A glutamate sits on one of the target's strands beside a cluster of phenylalanines, a charge at the edge of an oily patch. The target is a DUF1795 domain-containing protein from Polaromonas sp. A23, and the binder is a nanobody, numbered sequentially along its chain. Every structure and binding outcome here is computed, with no experiment behind it.

Target: MYKNTVFLKPAGWHELEGKAAANAFPMGTYATSPEPFSENKQFEMGITVQIFSGTQRLRGLEAKKAAVMFVKLALDKHKKEEVLMLSQMPSGDFERTVFRFRDAPPGLKPVIIHQFILANNVTDSMHVFTFESPEDTWAENWAKYGAPVISRLQVVPQLPIN

Starting nanobody: QVQLQESGGGLVQAGGSLRLSCAGSGRTLSNYPVAWFRQAPGKEREFVSSIRDFFGNTVYRDSVKGRFTIARDNAANAVYLQMNSLKPEDTAVYYCAARRNIFRFAYWGQGTQVTVSS

A model of the two together, with the target as the first chain:
Amino acid sequence: MYKNTVFLKPAGWHELEGKAAANAFPMGTYATSPEPFSENKQFEMGITVQIFSGTQRLRGLEAKKAAVMFVKLALDKHKKEEVLMLSQMPSGDFERTVFRFRDAPPGLKPVIIHQFILANNVTDSMHVFTFESPEDTWAENWAKYGAPVISRLQVVPQLPIN
Amino acid sequence: QVQLQESGGGLVQAGGSLRLSCAGSGRTLSNYPVAWFRQAPGKEREFVSSIRDFFGNTVYRDSVKGRFTIARDNAANAVYLQMNSLKPEDTAVYYCAARRNIFRFAYWGQGTQVTVSS
């Protein structure tokens, strides 16, 4: 039984540790990667969870609308052909969004980014789960790490989620 | 693609203040998490502060908390770092960077020198 949305990190992966590494990531971010974290090192593959609490209470924006806005802002960064998947599935007080896109900044290897966004109006929160992997190894890494993690996610209806 | 340009550096006495600006061009900077890094001579680059692209949550290196403030001005397409109570150990080249994905800062400015004399 879980109080919040829970996932199991892949075996042998590192978690965000130390103040220097934590300072490099936005507040409310859990991160795990096969590579050790440091504030100066950029990583190419990993999983993060971003938590946005109090969307209505603190920001005047219900969680389901915050998820729509989050996706709209992310789409503004990408060409239409870079969007590989977008599906929004509302259900009562919550909404599940799948958003996958290609990201190819100049001078860096292309990556695929898969986001699973859980918005919950009852708990007034939005969780953004992200798996990122190099494009050239995406199929293997998704099958081995990404898809299994997403399949193990659980959201318990009507429970407080932070 | 977004291009970043820092400005506002200079020489200042200890206890003084400076305001750094990170101006974006090419694309709207409000769509990116932005961070400030600094690098002193002979040292590795270190994180200073960041501001999220969604809701504007902020993070600060412990040594600058209470002295530095990061803020976004979407109308100016800029991010600012207000630096108060400056110390000689704050002397460094300051860089702004924008994160396009979770693990990588893809866009970097060229840096602006901050020198704090005793």

The binder's CDR3 covers that glutamate, Glu132, and the nearby Phe25, Phe37 and Phe43. CDR2 meets a second hydrophobic patch around the target's Phe70, and CDR1 rests on its Lys77. Each mutant is compared with the parent, the best design so far.

Here's what V59Y with R104F does to this binder: it lowers predicted affinity. Framework-adjacent Val59, in CDR2, lies against the target's Asn23 and Pro26, whereas tyrosine finds no lasting contact. In CDR3, Phe104 reaches the target's Phe37 and Phe43 but gives up arginine's hydrogen bond to the Lys109 backbone. The binder also shifts, and either substitution could be responsible. The parent stays.

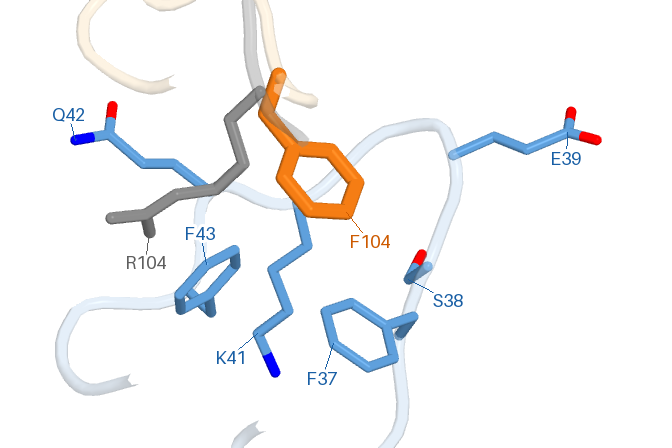
R104F near the target's Phe37, Gln42 and Phe43, with the old binder overlaid on the new pose, the old side chain gray, the new one orange and target residues blue. The close-ups each come from a single predicted structure, whose polar contacts are dashed; the description keeps to bonds found in a majority of the models.

R100S and I102M, when placed in the parent's CDR3, shift predicted binding favorably. Serine trades arginine's salt bridges with the target's Glu82 and Asp103 for a hydrogen bond to Asp103. The binder's Arg104 now pairs with that aspartate, perhaps because a competing charge is gone. Flexible Met102 keeps the backbone bond to the target's Glu132 and reaches its Phe25, Pro26 and Gln50. The credit cannot be divided, and both are carried forward.

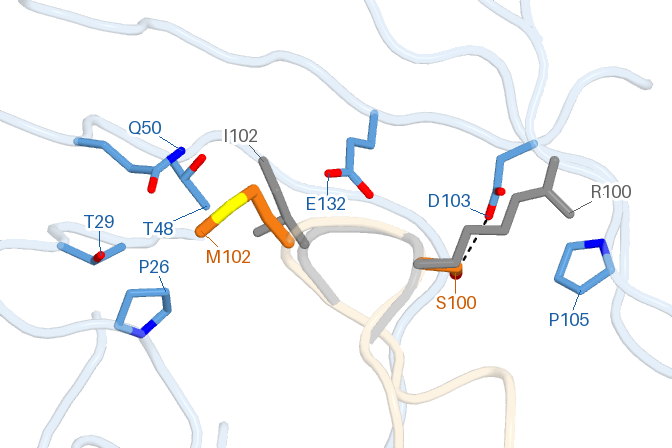
R100S and I102M with the target's Pro26, Thr48, Gln50, Asp103 and Glu132.

When it comes to N31G with F103P, modelled binding gets far worse. Gly31 in CDR1 keeps a backbone bond to the target's Lys77 but has no side chain to lay against it. The binder's Phe103 fills the patch around the target's Phe37, Phe43 and Met45 and bonds to the Phe43 backbone. Proline, smaller and lacking a backbone NH, loses these contacts, and the binder moves. That seems the likelier cause, though the pair is not separated. Both are dropped.

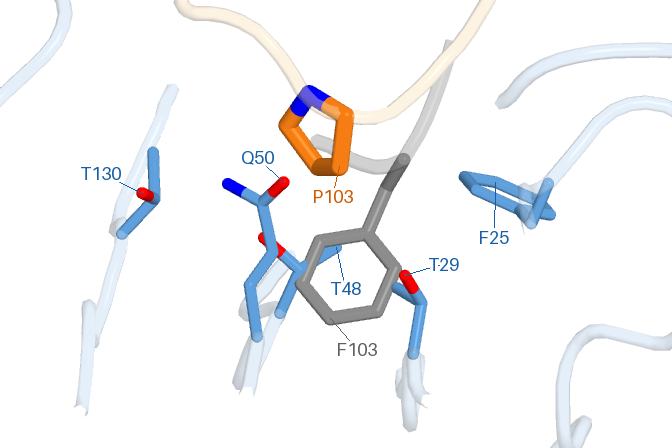
F103P near the target's Phe25, Thr48 and Gln50, with the old binder overlaid on the new pose.

N101T leaves predicted affinity about unchanged. Like asparagine, threonine at this CDR3 position touches the target's Ile113 and hydrogen bonds to Glu132. It merely touches the target's Asp103 where asparagine bonded, and the binder's Met102 loses its backbone bond. Either small polar residue appears to fit, and the parent keeps asparagine.

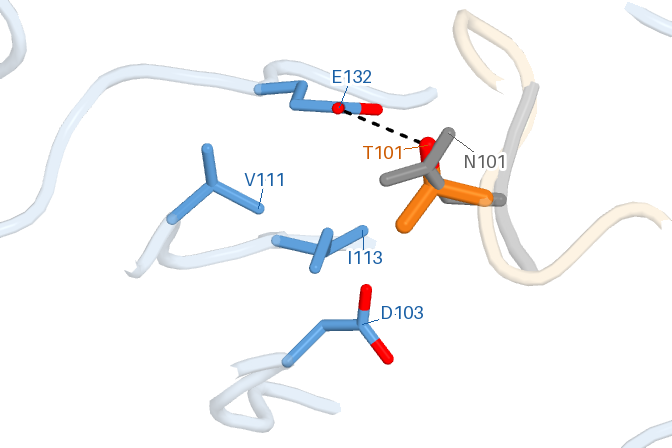
N101T among the target's Asp103, Val111, Ile113 and Glu132.

Placed in the parent, R99N and F105N shift computed binding very unfavorably. In CDR3, Arg99 bonds to the backbone of the target's Ala24, while the shorter asparagine rests against Met27 instead. Asn105 only grazes the target's Gln42, losing a backbone bond, and the binder's Arg52 and Met102 come away from the target's Pro26. The loop may have lost support, but neither substitution is isolated, and neither is kept.

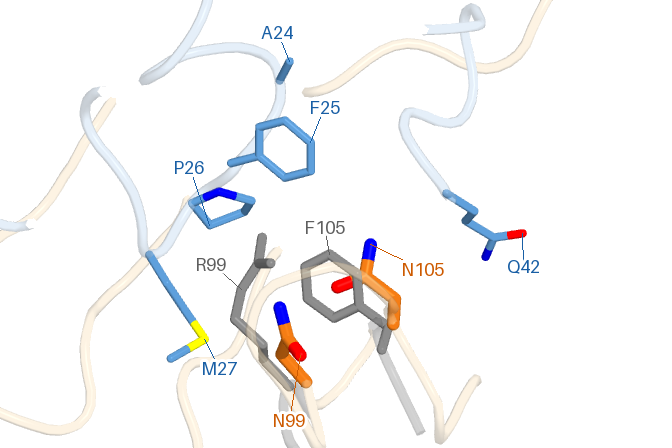
R99N and F105N with the target's Ala24, Pro26, Met27 and Gln42.

With R104L, predicted binding gets worse. The parent's arginine forms a salt bridge with the target's Asp103 and bonds to the backbones of Asp103 and Lys109. Leucine still touches the target's Gln42 and Leu108 but can make none of those polar links, which probably explains the cost. Arginine stays.

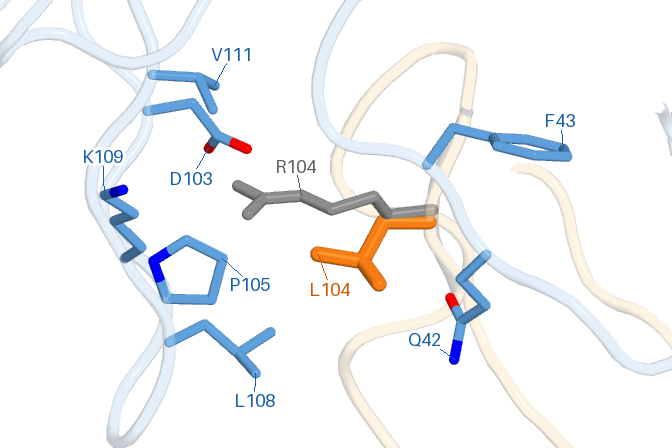
R104L beside the target's Gln42, Asp103, Leu108 and Lys109.

Here's what N57D does: it raises predicted affinity. In the parent, this CDR2 asparagine hardly meets the target's Arg59. Aspartate has nearly the same shape but adds a negative charge and forms a salt bridge with it. That is the only contact to change, making it the likely source of the gain. This mutant becomes the parent.

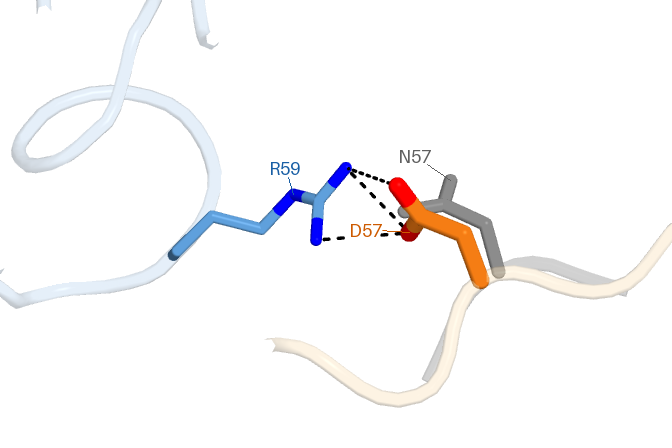
N57D next to the target's Arg59.

R104H moves modelled binding in an unfavorable direction. Histidine finds a hydrogen bond to the backbone of the target's Phe43, but loses arginine's links to Asp103 and Lys109. The binder's neighboring Phe103 also loses its backbone bond. Polarity alone seems insufficient here without arginine's reach and charge, and the parent is retained.

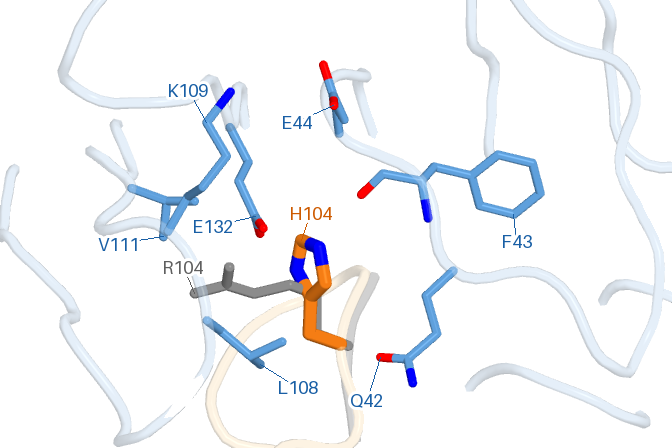
R104H with the target's Gln42, Phe43, Leu108 and Lys109.

As for F103D, binding is expected to get worse. Of the phenylalanine's broad contacts, aspartate retains only the packing against the target's Phe43, and it brings a negative charge close to Glu132. An underfilled hydrophobic patch and repulsion between like charges plausibly both contribute. The substitution is discarded.

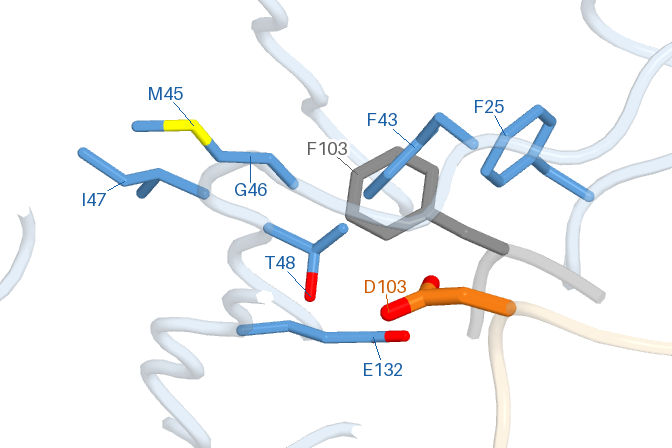
F103D among the target's Phe25, Phe43, Met45 and Glu132.

F54L raises the binder's predicted affinity. Leucine in CDR2 keeps contact with the target's Phe52, Met69, Phe70 and Leu73, while giving up Ala66 and Met126. The binder's Asp53 now reaches the target's Leu73, and its Phe55 reaches Ala66. The smaller hydrophobic side chain may let the whole loop settle more snugly. It is carried forward.

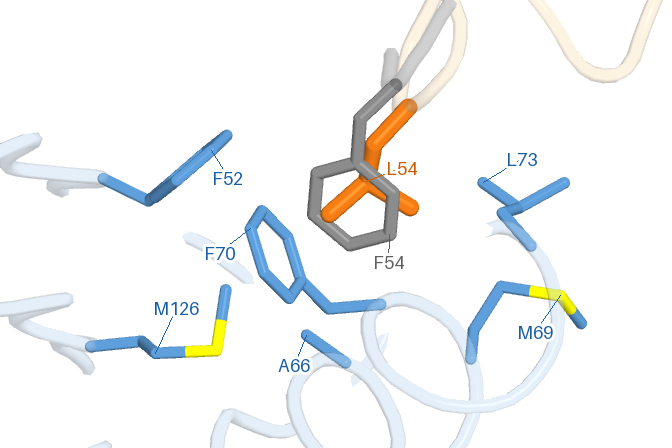
F54L against the target's Phe52, Met69, Phe70 and Leu73.

D57P, M102I, F103L and F105M, placed together in the parent, shift predicted binding sharply for the worse. Pro57 loses the salt bridge to the target's Arg59, and the binder's Leu54 comes away from the target's Phe52 and Phe70. In CDR3, Ile102 loses the target's Pro26, Leu103 loses its Phe25 and Phe37, and Met105 preserves the backbone bond to its Gln42. This mutant alone cannot show which loss matters, and it is set aside.

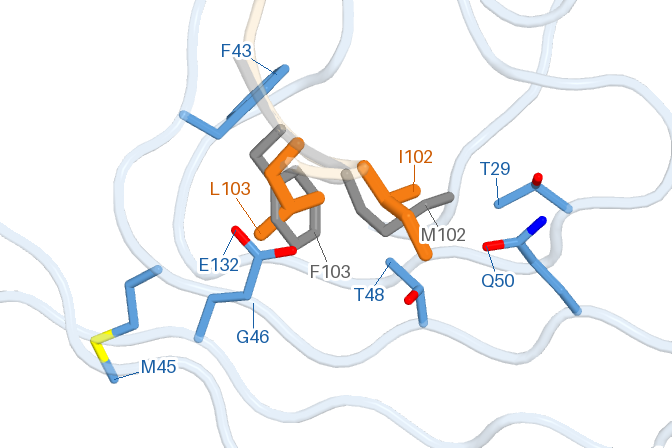
F103L and M102I with the target's Phe43, Met45, Thr48, Gln50 and Glu132.

When it comes to F103L alone, computed binding stays about where it was. Leucine covers less than phenylalanine, yet still lies against the target's Phe43, Met45, Gly46 and Glu132 and keeps the backbone bond to Phe43. Unlike proline or aspartate, it offers both hydrophobic bulk and a backbone NH, which may be enough. The parent keeps phenylalanine.

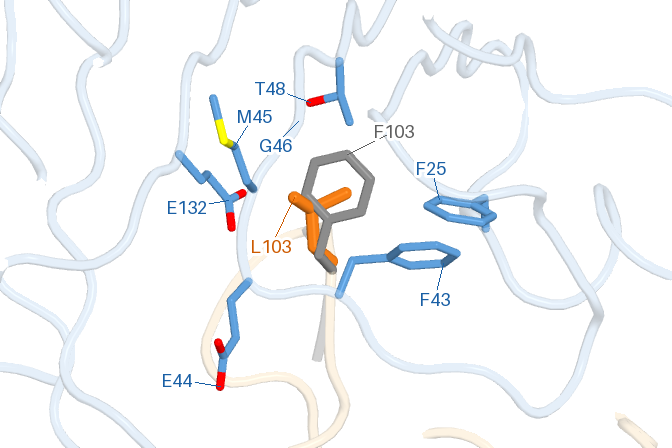
F103L beside the target's Phe25, Phe43, Met45 and Glu132.

Here's what D57P does on its own: it greatly lowers predicted affinity. Proline touches the target's Met27 in place of the salt bridge to Arg59. The binder's Arg52 also loses its hold on the target's Met27, Gln50 and Phe52, suggesting that the rigid ring distorts CDR2 as well as removing a charge. This substitution could by itself account for the four-substitution mutant's decline. Aspartate stays.

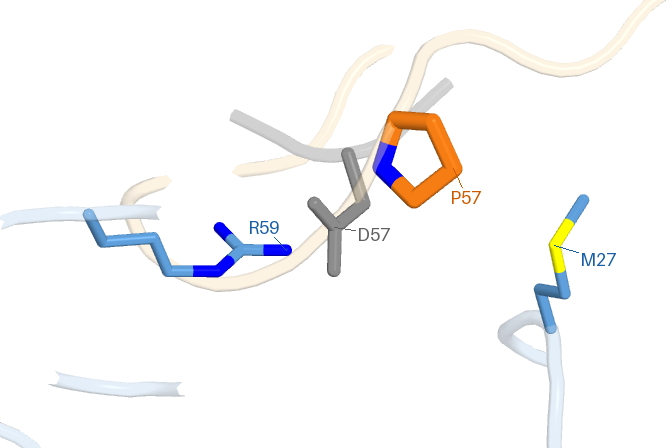
D57P with the target's Met27 and Arg59.

R27K, introduced into the parent, leaves modelled binding roughly where it was. Arginine in CDR1 bonds to the backbone of the target's Asp76 and leans on Lys77, whereas lysine only brushes this region. Those contacts apparently contribute little, and the parent is unchanged.

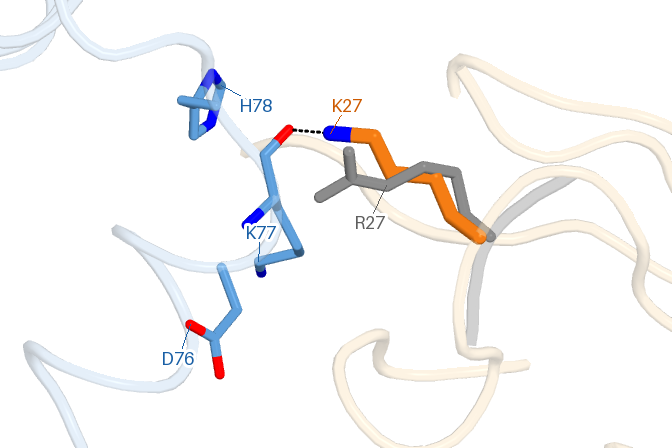
R27K near the target's Asp76, Lys77 and His78.

With L29F, R52E, N101T and F105Y together, predicted binding gets better. Position 29 in CDR1 has no lasting target contact before or after. Glu52 keeps the target's Pro26 but loses arginine's other contacts. Thr101 hydrogen bonds to the target's Glu132, and Tyr105 retains the backbone bond to its Gln42. CDR1 rearranges, with Arg27 letting go, Thr28 meeting the target's Lys77 and Asn31 bonding to the backbone of its Leu73. The contacts do not clearly explain the gain. N101T made little difference alone and the others are not isolated, so all four are carried forward as a set.

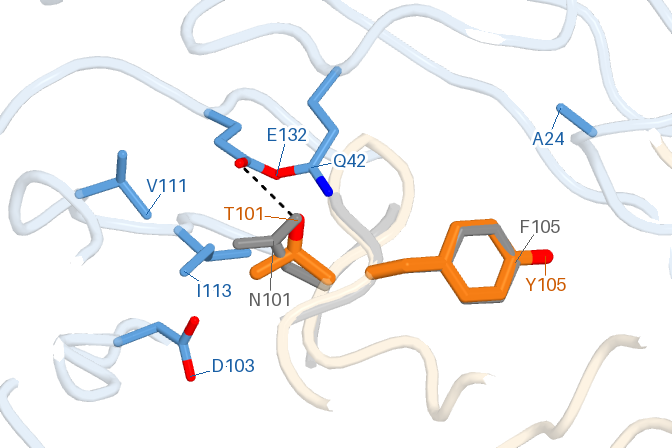
N101T and F105Y with the target's Gln42, Asp103, Ile113 and Glu132.

That mutant is the best design overall, predicted to bind far better than the start and with a confidently modelled interface. It carries L29F, R52E, F54L, N57D, R100S, N101T, I102M and F105Y.

Final nanobody: QVQLQESGGGLVQAGGSLRLSCAGSGRTFSNYPVAWFRQAPGKEREFVSSIEDLFGDTVYRDSVKGRFTIARDNAANAVYLQMNSLKPEDTAVYYCAARSTMFRYAYWGQGTQVTVSS

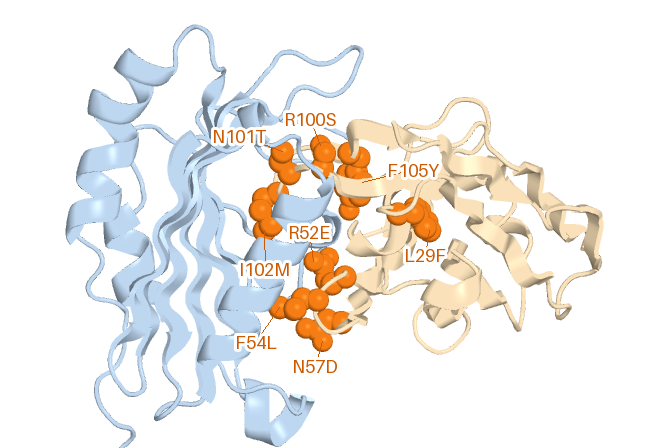
The whole final complex, with the target pale blue, the binder pale orange and side chains that differ from the start as orange spheres.

The predictions favor a binder that fills both hydrophobic patches and pairs with the charges beside them. In CDR3, they favor phenylalanine or leucine at 103 against the target's Phe43, arginine at 104 for its Asp103 and Lys109 backbone, and a small polar residue at 101 near its Glu132. Ser100 and Met102 are supported as a pair. In CDR2, they favor leucine over phenylalanine at 54, and aspartate at 57 facing the target's Arg59. They argue against proline at 57, a negative charge at 103, and leucine or histidine at 104. Proline at 103, phenylalanine at 104 and asparagine at 99 and 105 also look risky, though these appear only in combinations.